# Design review: a minibinder against carbonic anhydrase

Target, carbonic anhydrase: MTMLDTLVERNQGFVSHQFQKDLPLMPTLRAMIIGCVDPRVDPAHLLGLGPGEAVVIRNVGGRVTPGALQTLGMLGRIAPSEEGNPAGEFHLIVLQHTQCGIARLEGNPDLLASYFGIGQEGLSSRAVTDPYAAVAVDVATLKANPTLPGSWLVSGLVYDVTTGMVEVVVPPAPLRHPENHE

Starting binder: SAEELAFAYLRRDSPDRKEAFRAWVEQVRANDPQYRALSLDDLASVFRALVRRLERKYGIPFPFQ

Folding the sequences together gives this model.
Amino acid sequence: MTMLDTLVERNQGFVSHQFQKDLPLMPTLRAMIIGCVDPRVDPAHLLGLGPGEAVVIRNVGGRVTPGALQTLGMLGRIAPSEEGNPAGEFHLIVLQHTQCGIARLEGNPDLLASYFGIGQEGLSSRAVTDPYAAVAVDVATLKANPTLPGSWLVSGLVYDVTTGMVEVVVPPAPLRHPENHE
Amino acid sequence: SAEELAFAYLRRDSPDRKEAFRAWVEQVRANDPQYRALSLDDLASVFRALVRRLERKYGIPFPFQ
């Protein structure tokens, strides 16, 4: 039996025991998580997400890159088509982790600069070895983005692969201060 | 590291977390450009997260400011 055959067979158990037919397109927690592709740190697993609860975007490092921003922009276009739901109630979560494989790219500044969409002179402010600084920098990048709705909440988490614990590094706050309507 | 610096300042004879934070900020900004890129509010959030991690690691609550 091939590895692919094993996965297809596991899907039969999923159909029988876990499948939910009418999940809505909109995540029920109204959450979007940017996490790492590292197989040890699947956000749905380590945060105990149920089906349909959150959007999960994964890339190298769980980083706020031009690609991640493009994905969020496309999701924003999809989301306004939902009936009766205001677009301004999402919570964006940056989830990074200790011992991230992105650290192995520290010696390749051309690749990292391209990945982050910045000049090499900016790489010193984009940590690949310290997730506590990195998650704070990446949340700040989201707050500075003018195209995301300012009423969205954003937070930053670090998962420790050696303990299984998540730390809230950047507590929830709006991307931008709401306008005063008075 | 930023965590090791936080531990060193929390273990000194300094009477509160506010003094430890100010010393920590001075040192992390001196040693690491990415910490220079962060606002004081973001640095405070990072410091509090590191303190919580240290409390778990050593099983000892650190005093409030």

All structures and effects on binding described here are computed predictions, not measurements.

## Step 1: P33Y/L38V/R53V

Binder P33 rests on target S124, L38 on target A136 and V137, and R53 lies against target Y132 while forming a salt bridge with D160. With P33Y/L38V/R53V on the binder, predicted binding is sharply down, so the starting design remains the running best. The variant cannot be placed reliably. Losing the salt bridge is a plausible cause, but no substitution is isolated.

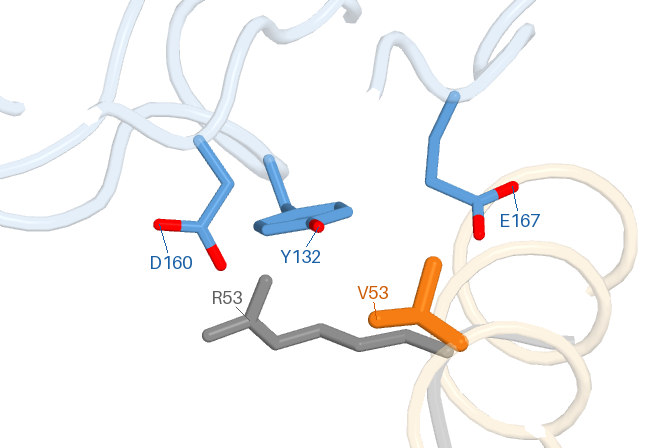
R53V overlaid on the earlier pose near target Y132, D160 and E167, with the old side chain gray, the new one orange and target residues blue. Dashes in these pictures mark polar contacts in a single prediction; the text goes by what most predictions agree on, which may be fewer bonds.

## Step 2: Q34A

Binder Q34, in helix 3, touches target S125, A127 and A133. The takeaway is that predicted binding improves, and Q34A is carried forward. Alanine keeps the S125 and A127 contacts, while binder V46 and R52 gain packing against target V169 and E167, respectively. A shorter side chain may let the binder settle more snugly.

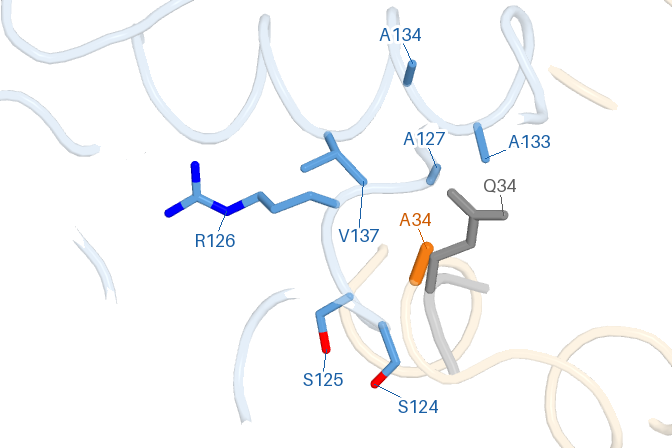
Q34A among target S124, S125, A127 and A133.

## Step 3: Y35F

Binder Y35 hydrogen-bonds to target D130 and packs against D130 and A133. The predicted consequence of Y35F is weakened binding, so tyrosine stays. Phenylalanine retains only the A133 contact. Since the substitution removes just the hydroxyl, its bond to the carboxylate probably helps hold the interface.

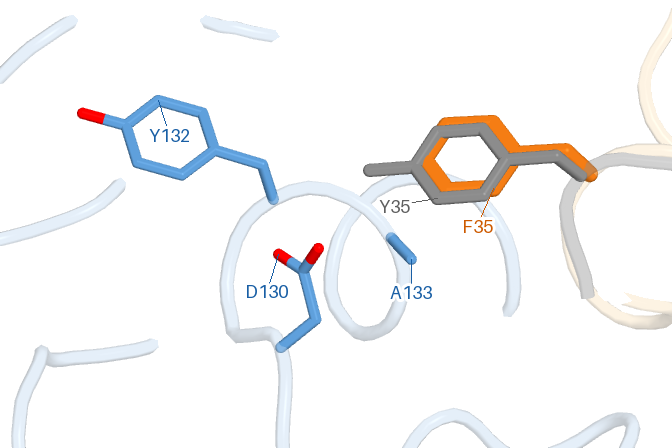
Y35F beside target D130, Y132 and A133.

## Step 4: L38H/S45G/V46E

Binder L38 sits on target A136 and V137, S45 grazes target V169 and P171, and V46 contacts that same valine. If these substitutions are made, the target is expected to find the binder a far looser partner, and they are dropped. No dependable pose emerges. Polar groups on nonpolar surfaces could be costly, as could a flexible glycine within helix 4.

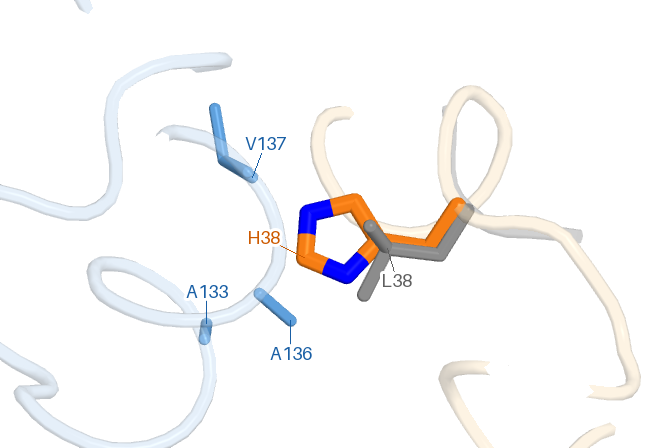
L38H overlaid on the earlier pose near target A133, A136 and V137.

## Step 5: K18E/A37I/A44R

Binder K18, A37 and A44 make no lasting contact with the target. Relative to the running best, K18E/A37I/A44R seems to leave modelled complex formation about the same, and it is not adopted. I37 reaches target S125 and V137, while the other two remain unengaged. The added packing evidently brings no net benefit in this combination.

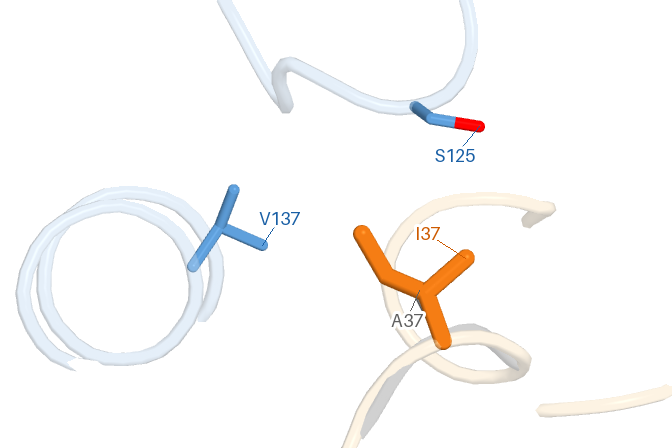
A37I beside target S125 and V137.

## Step 6: L38M/L50T/R53V

Binder L38 covers target A136 and V137, while binder L50 and R53 meet target Y132, the arginine also pairing with D160. The computed binding verdict is greatly worsened, and the running best stands. The variant's placement is uncertain. Shorter, β-branched residues may uncover Y132 and destabilize the helix. R53V also appears in step 1, but both steps change L38 too.

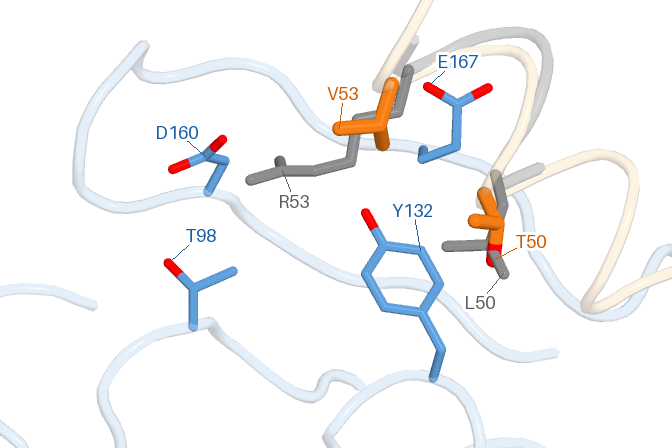
R53V and L50T overlaid on the earlier pose near target T98, Y132, D160 and E167.

## Step 7: P33A/S45H/Q65N

In the running best, P33 touches target S124 and S125, S45 skims target V169 and P171, and Q65 has no steady partner. With P33A/S45H/Q65N on the binder, predicted binding is up, and all three join Q34A.

A33 keeps target S124, and H45 packs against target P171. Binder A34 gains a backbone-to-backbone hydrogen bond with target S124, and binder V46 shifts from target V169 to Y132. Removing proline may free the backbone to make that bond, and histidine offers more packing surface than serine, but their contributions cannot be separated. N65 stays unengaged.

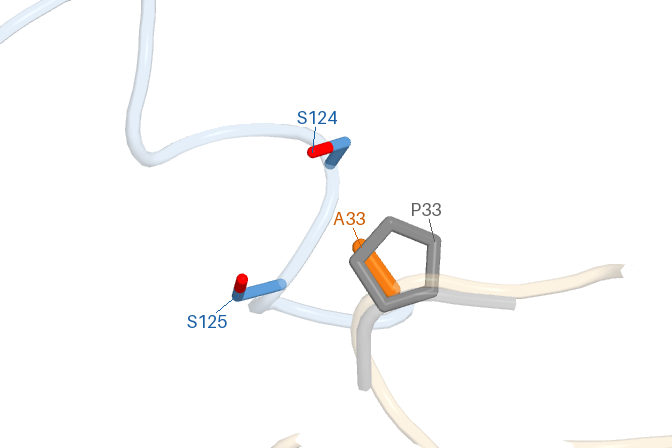
P33A beside target S124 and S125.

## Step 8: E19A/D32N/A37I

Binder D32 lies near the like-charged target D130, while binder E19 and A37 have no persistent target contacts. Here the takeaway is that predicted binding deteriorates sharply, and nothing is kept. I37 again meets target S125 and V137, A19 and N32 find no partner, and binder A34 loses its bond to target S124. That loss may outweigh any relief of charge repulsion, though the contacts do not reveal which substitution causes it.

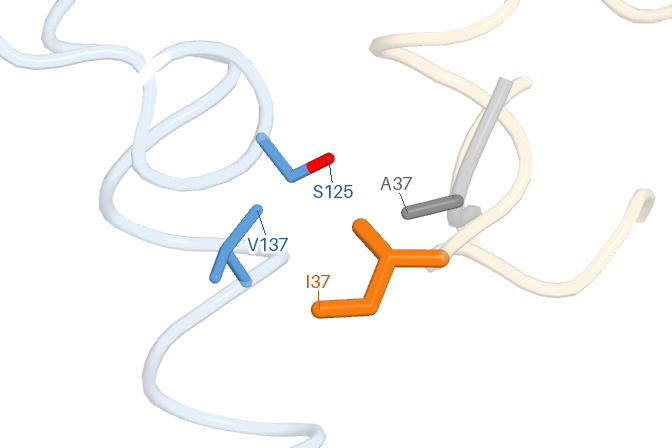
A37I with target S125 and V137.

## Step 9: R52Q

Binder R52 lies against target E167 and forms a salt bridge with it. The modelled consequence of R52Q is roughly preserved binding, and the running best keeps arginine. Glutamine makes no steady contact, but binder R48 gains a hydrogen bond to the backbone of target V169. This may compensate, or binder R56 may suffice as a partner for E167.

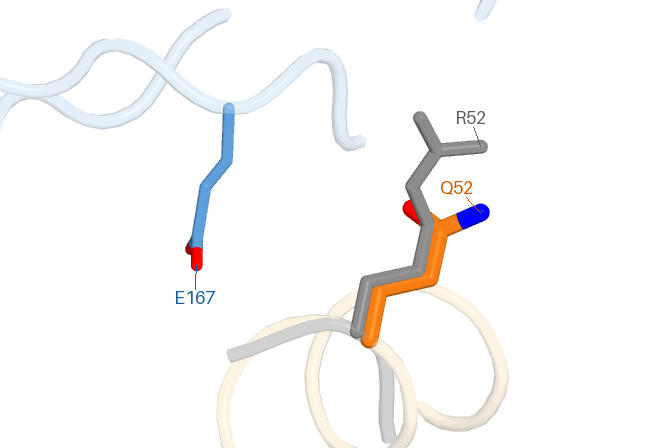
R52Q beside target E167.

## Step 10: A49M

Binder A49, in helix 4, contacts target Y132, E167 and V169. If A49M is engineered in, the target is predicted to find a much looser partner, so alanine stays. No convincing bound arrangement is found. The likely reason is that methionine needs more room than this closely packed site offers.

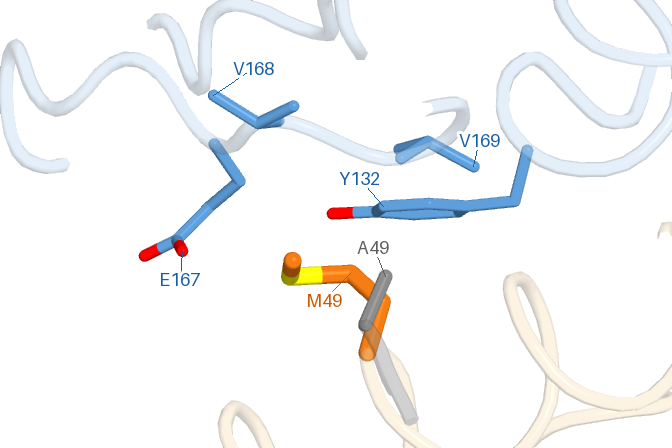
A49M among target Y132, E167, V168 and V169.

## Step 11: A34M/Y35V/R56K

Binder A34 bonds to target S124 and touches S125 and A127. Binder Y35 engages target D130 and A133, and binder R56 rests on target M165 while pairing with E167. Relative to the running best, these substitutions seem to strongly disfavor modelled complex formation and are discarded. The pose is unresolved. Steps 2 and 3 suggest that bulk at 34 and the missing hydroxyl at 35 could both contribute.

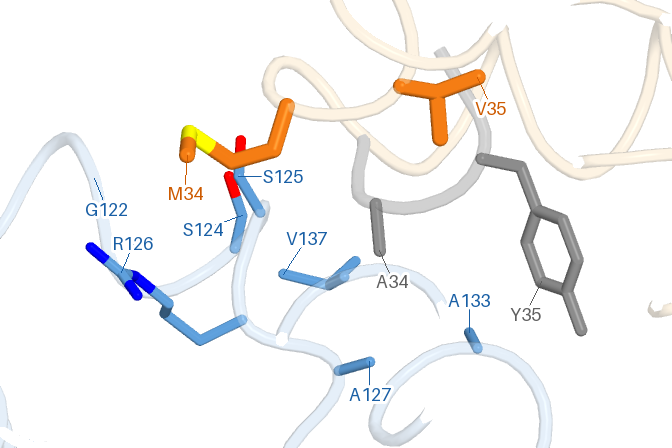
A34M and Y35V overlaid on the earlier pose near target S124, S125, A127 and A133.

## Step 12: D32N/A37I/L43N

Binder D32 neighbors target D130, and binder A37 and L43 lack steady target contacts. The predicted binding verdict is much worsened, leaving the running best unchanged. There is no trustworthy pose, and the old contacts do not explain the drop. L43N might disturb the binder's own core, while D32N and A37I are both shared with step 8.

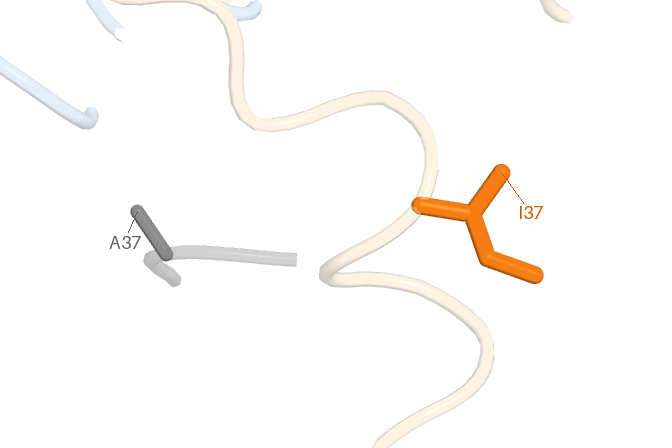
A37I overlaid on the earlier pose, with no target residue near enough to draw.

## Step 13: L38F/A49H/R56K

Binder L38 meets target A136 and V137, A49 meets target Y132, E167 and V169, and R56 meets target M165 and E167. With L38F/A49H/R56K on the binder, computed binding is far down, and the set is dropped. The variant has no well-defined placement. Crowding at 49 would agree with step 10, although the other substitutions may add to the loss.

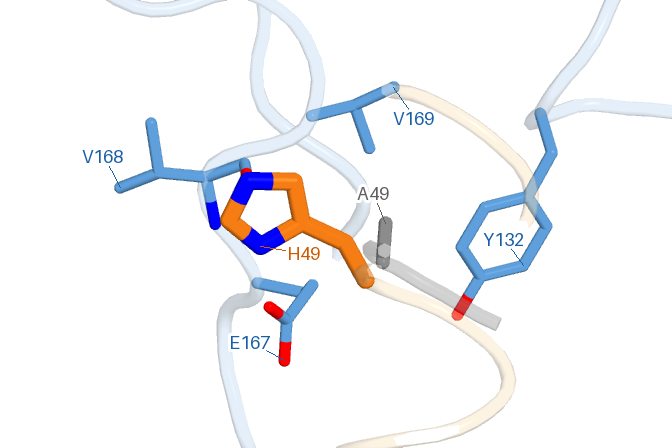
A49H overlaid on the earlier pose near target Y132, E167, V168 and V169.

## Step 14: Y35K

Binder Y35 supplies a hydrogen bond to target D130 and packing against D130 and A133. The takeaway for Y35K is that predicted binding deteriorates severely, so tyrosine is retained.

Lysine forms a salt bridge with D130 and still touches A133, and binder D42 gains a bridge to target K143. However, binder A34 loses its bond to target S124, and binder V46 and A49 leave target Y132. Exposed ion pairs apparently cannot replace the fit that the aromatic ring supports.

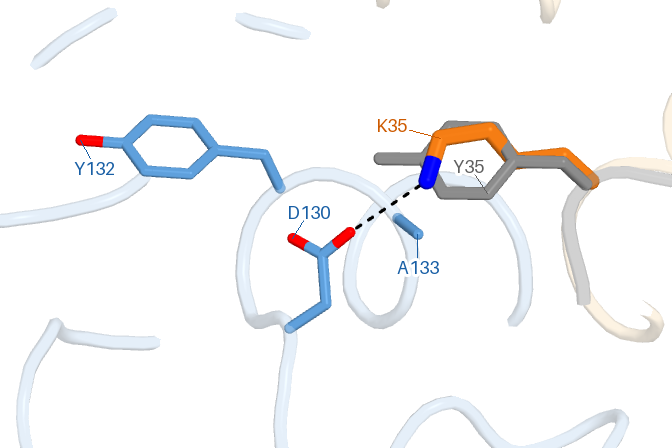
Y35K beside target D130, Y132 and A133.

## Step 15: D42W/A49W/R52K

Binder D42 brushes target A136 and A140, A49 sits against target Y132, E167 and V169, and R52 pairs with target E167. The expected consequence is greatly weakened binding, and none of the three is kept. The complex cannot be modelled with confidence. Tryptophan at 49 is the leading suspect, since even methionine seems too large there.

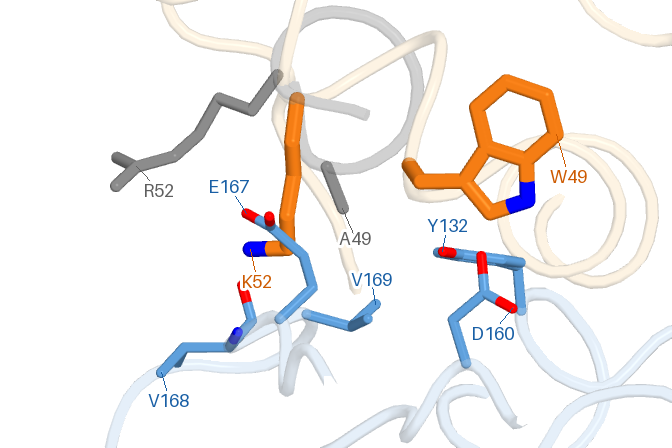
A49W and R52K overlaid on the earlier pose near target Y132, D160, E167 and V169.

## Step 16: A49L/R53Y/R56K

Binder A49 and R53 both touch target Y132, while R53 and R56 form salt bridges with target D160 and E167, respectively. With these substitutions built in, the target is predicted to find a far looser partner, and the running best holds. No reliable pose results. Leucine probably crowds position 49, and tyrosine cannot replace the charge at 53.

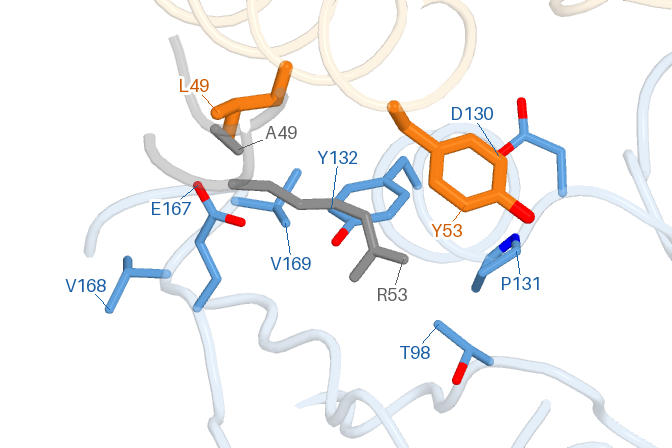
A49L and R53Y near target D130, Y132, E167 and V169.

## What this target wants from a binder

The overall best is the step 7 design, P33A/Q34A/S45H/Q65N, which has a confidently modelled interface and is predicted to bind far better than the start.

Final binder: SAEELAFAYLRRDSPDRKEAFRAWVEQVRANDAAYRALSLDDLAHVFRALVRRLERKYGIPFPFN

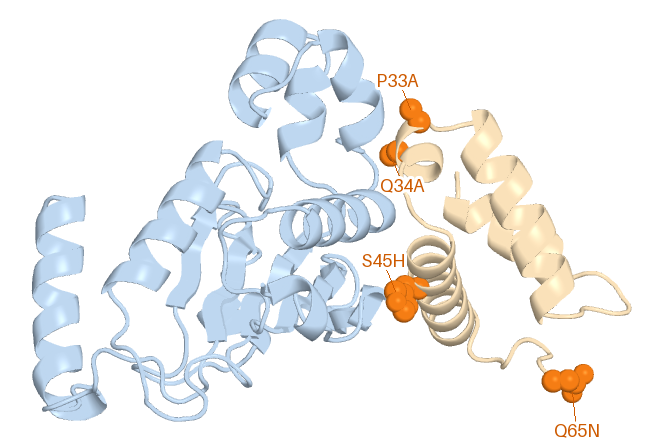
The final complex, with the target pale blue, the binder pale orange and side chains that differ from the start as orange spheres.

On binder helix 3, the predictions favor alanine at 34, with a backbone hydrogen bond to target S124, and tyrosine at 35, offering both ring and hydroxyl to target D130 and A133. Alanine at 33 is favored together with histidine at 45, which meets target P171, though neither is tested alone.

On helix 4, they favor a very small side chain at 49, with V46, L50 and R53 completing the packing around target Y132. Binder R53 and R56 complement the acidic target D160 and E167, and binder L38 covers the nonpolar target A136 and V137. Apart from 49, these positions change only in combinations, so their individual needs are less certain. Position 52 tolerates glutamine.

The predictions argue against enlarging 49, replacing Y35 with phenylalanine or lysine, and combining D32N with A37I. They favor preserving the close fit at target S124 and Y132 over adding salt bridges or peripheral contacts.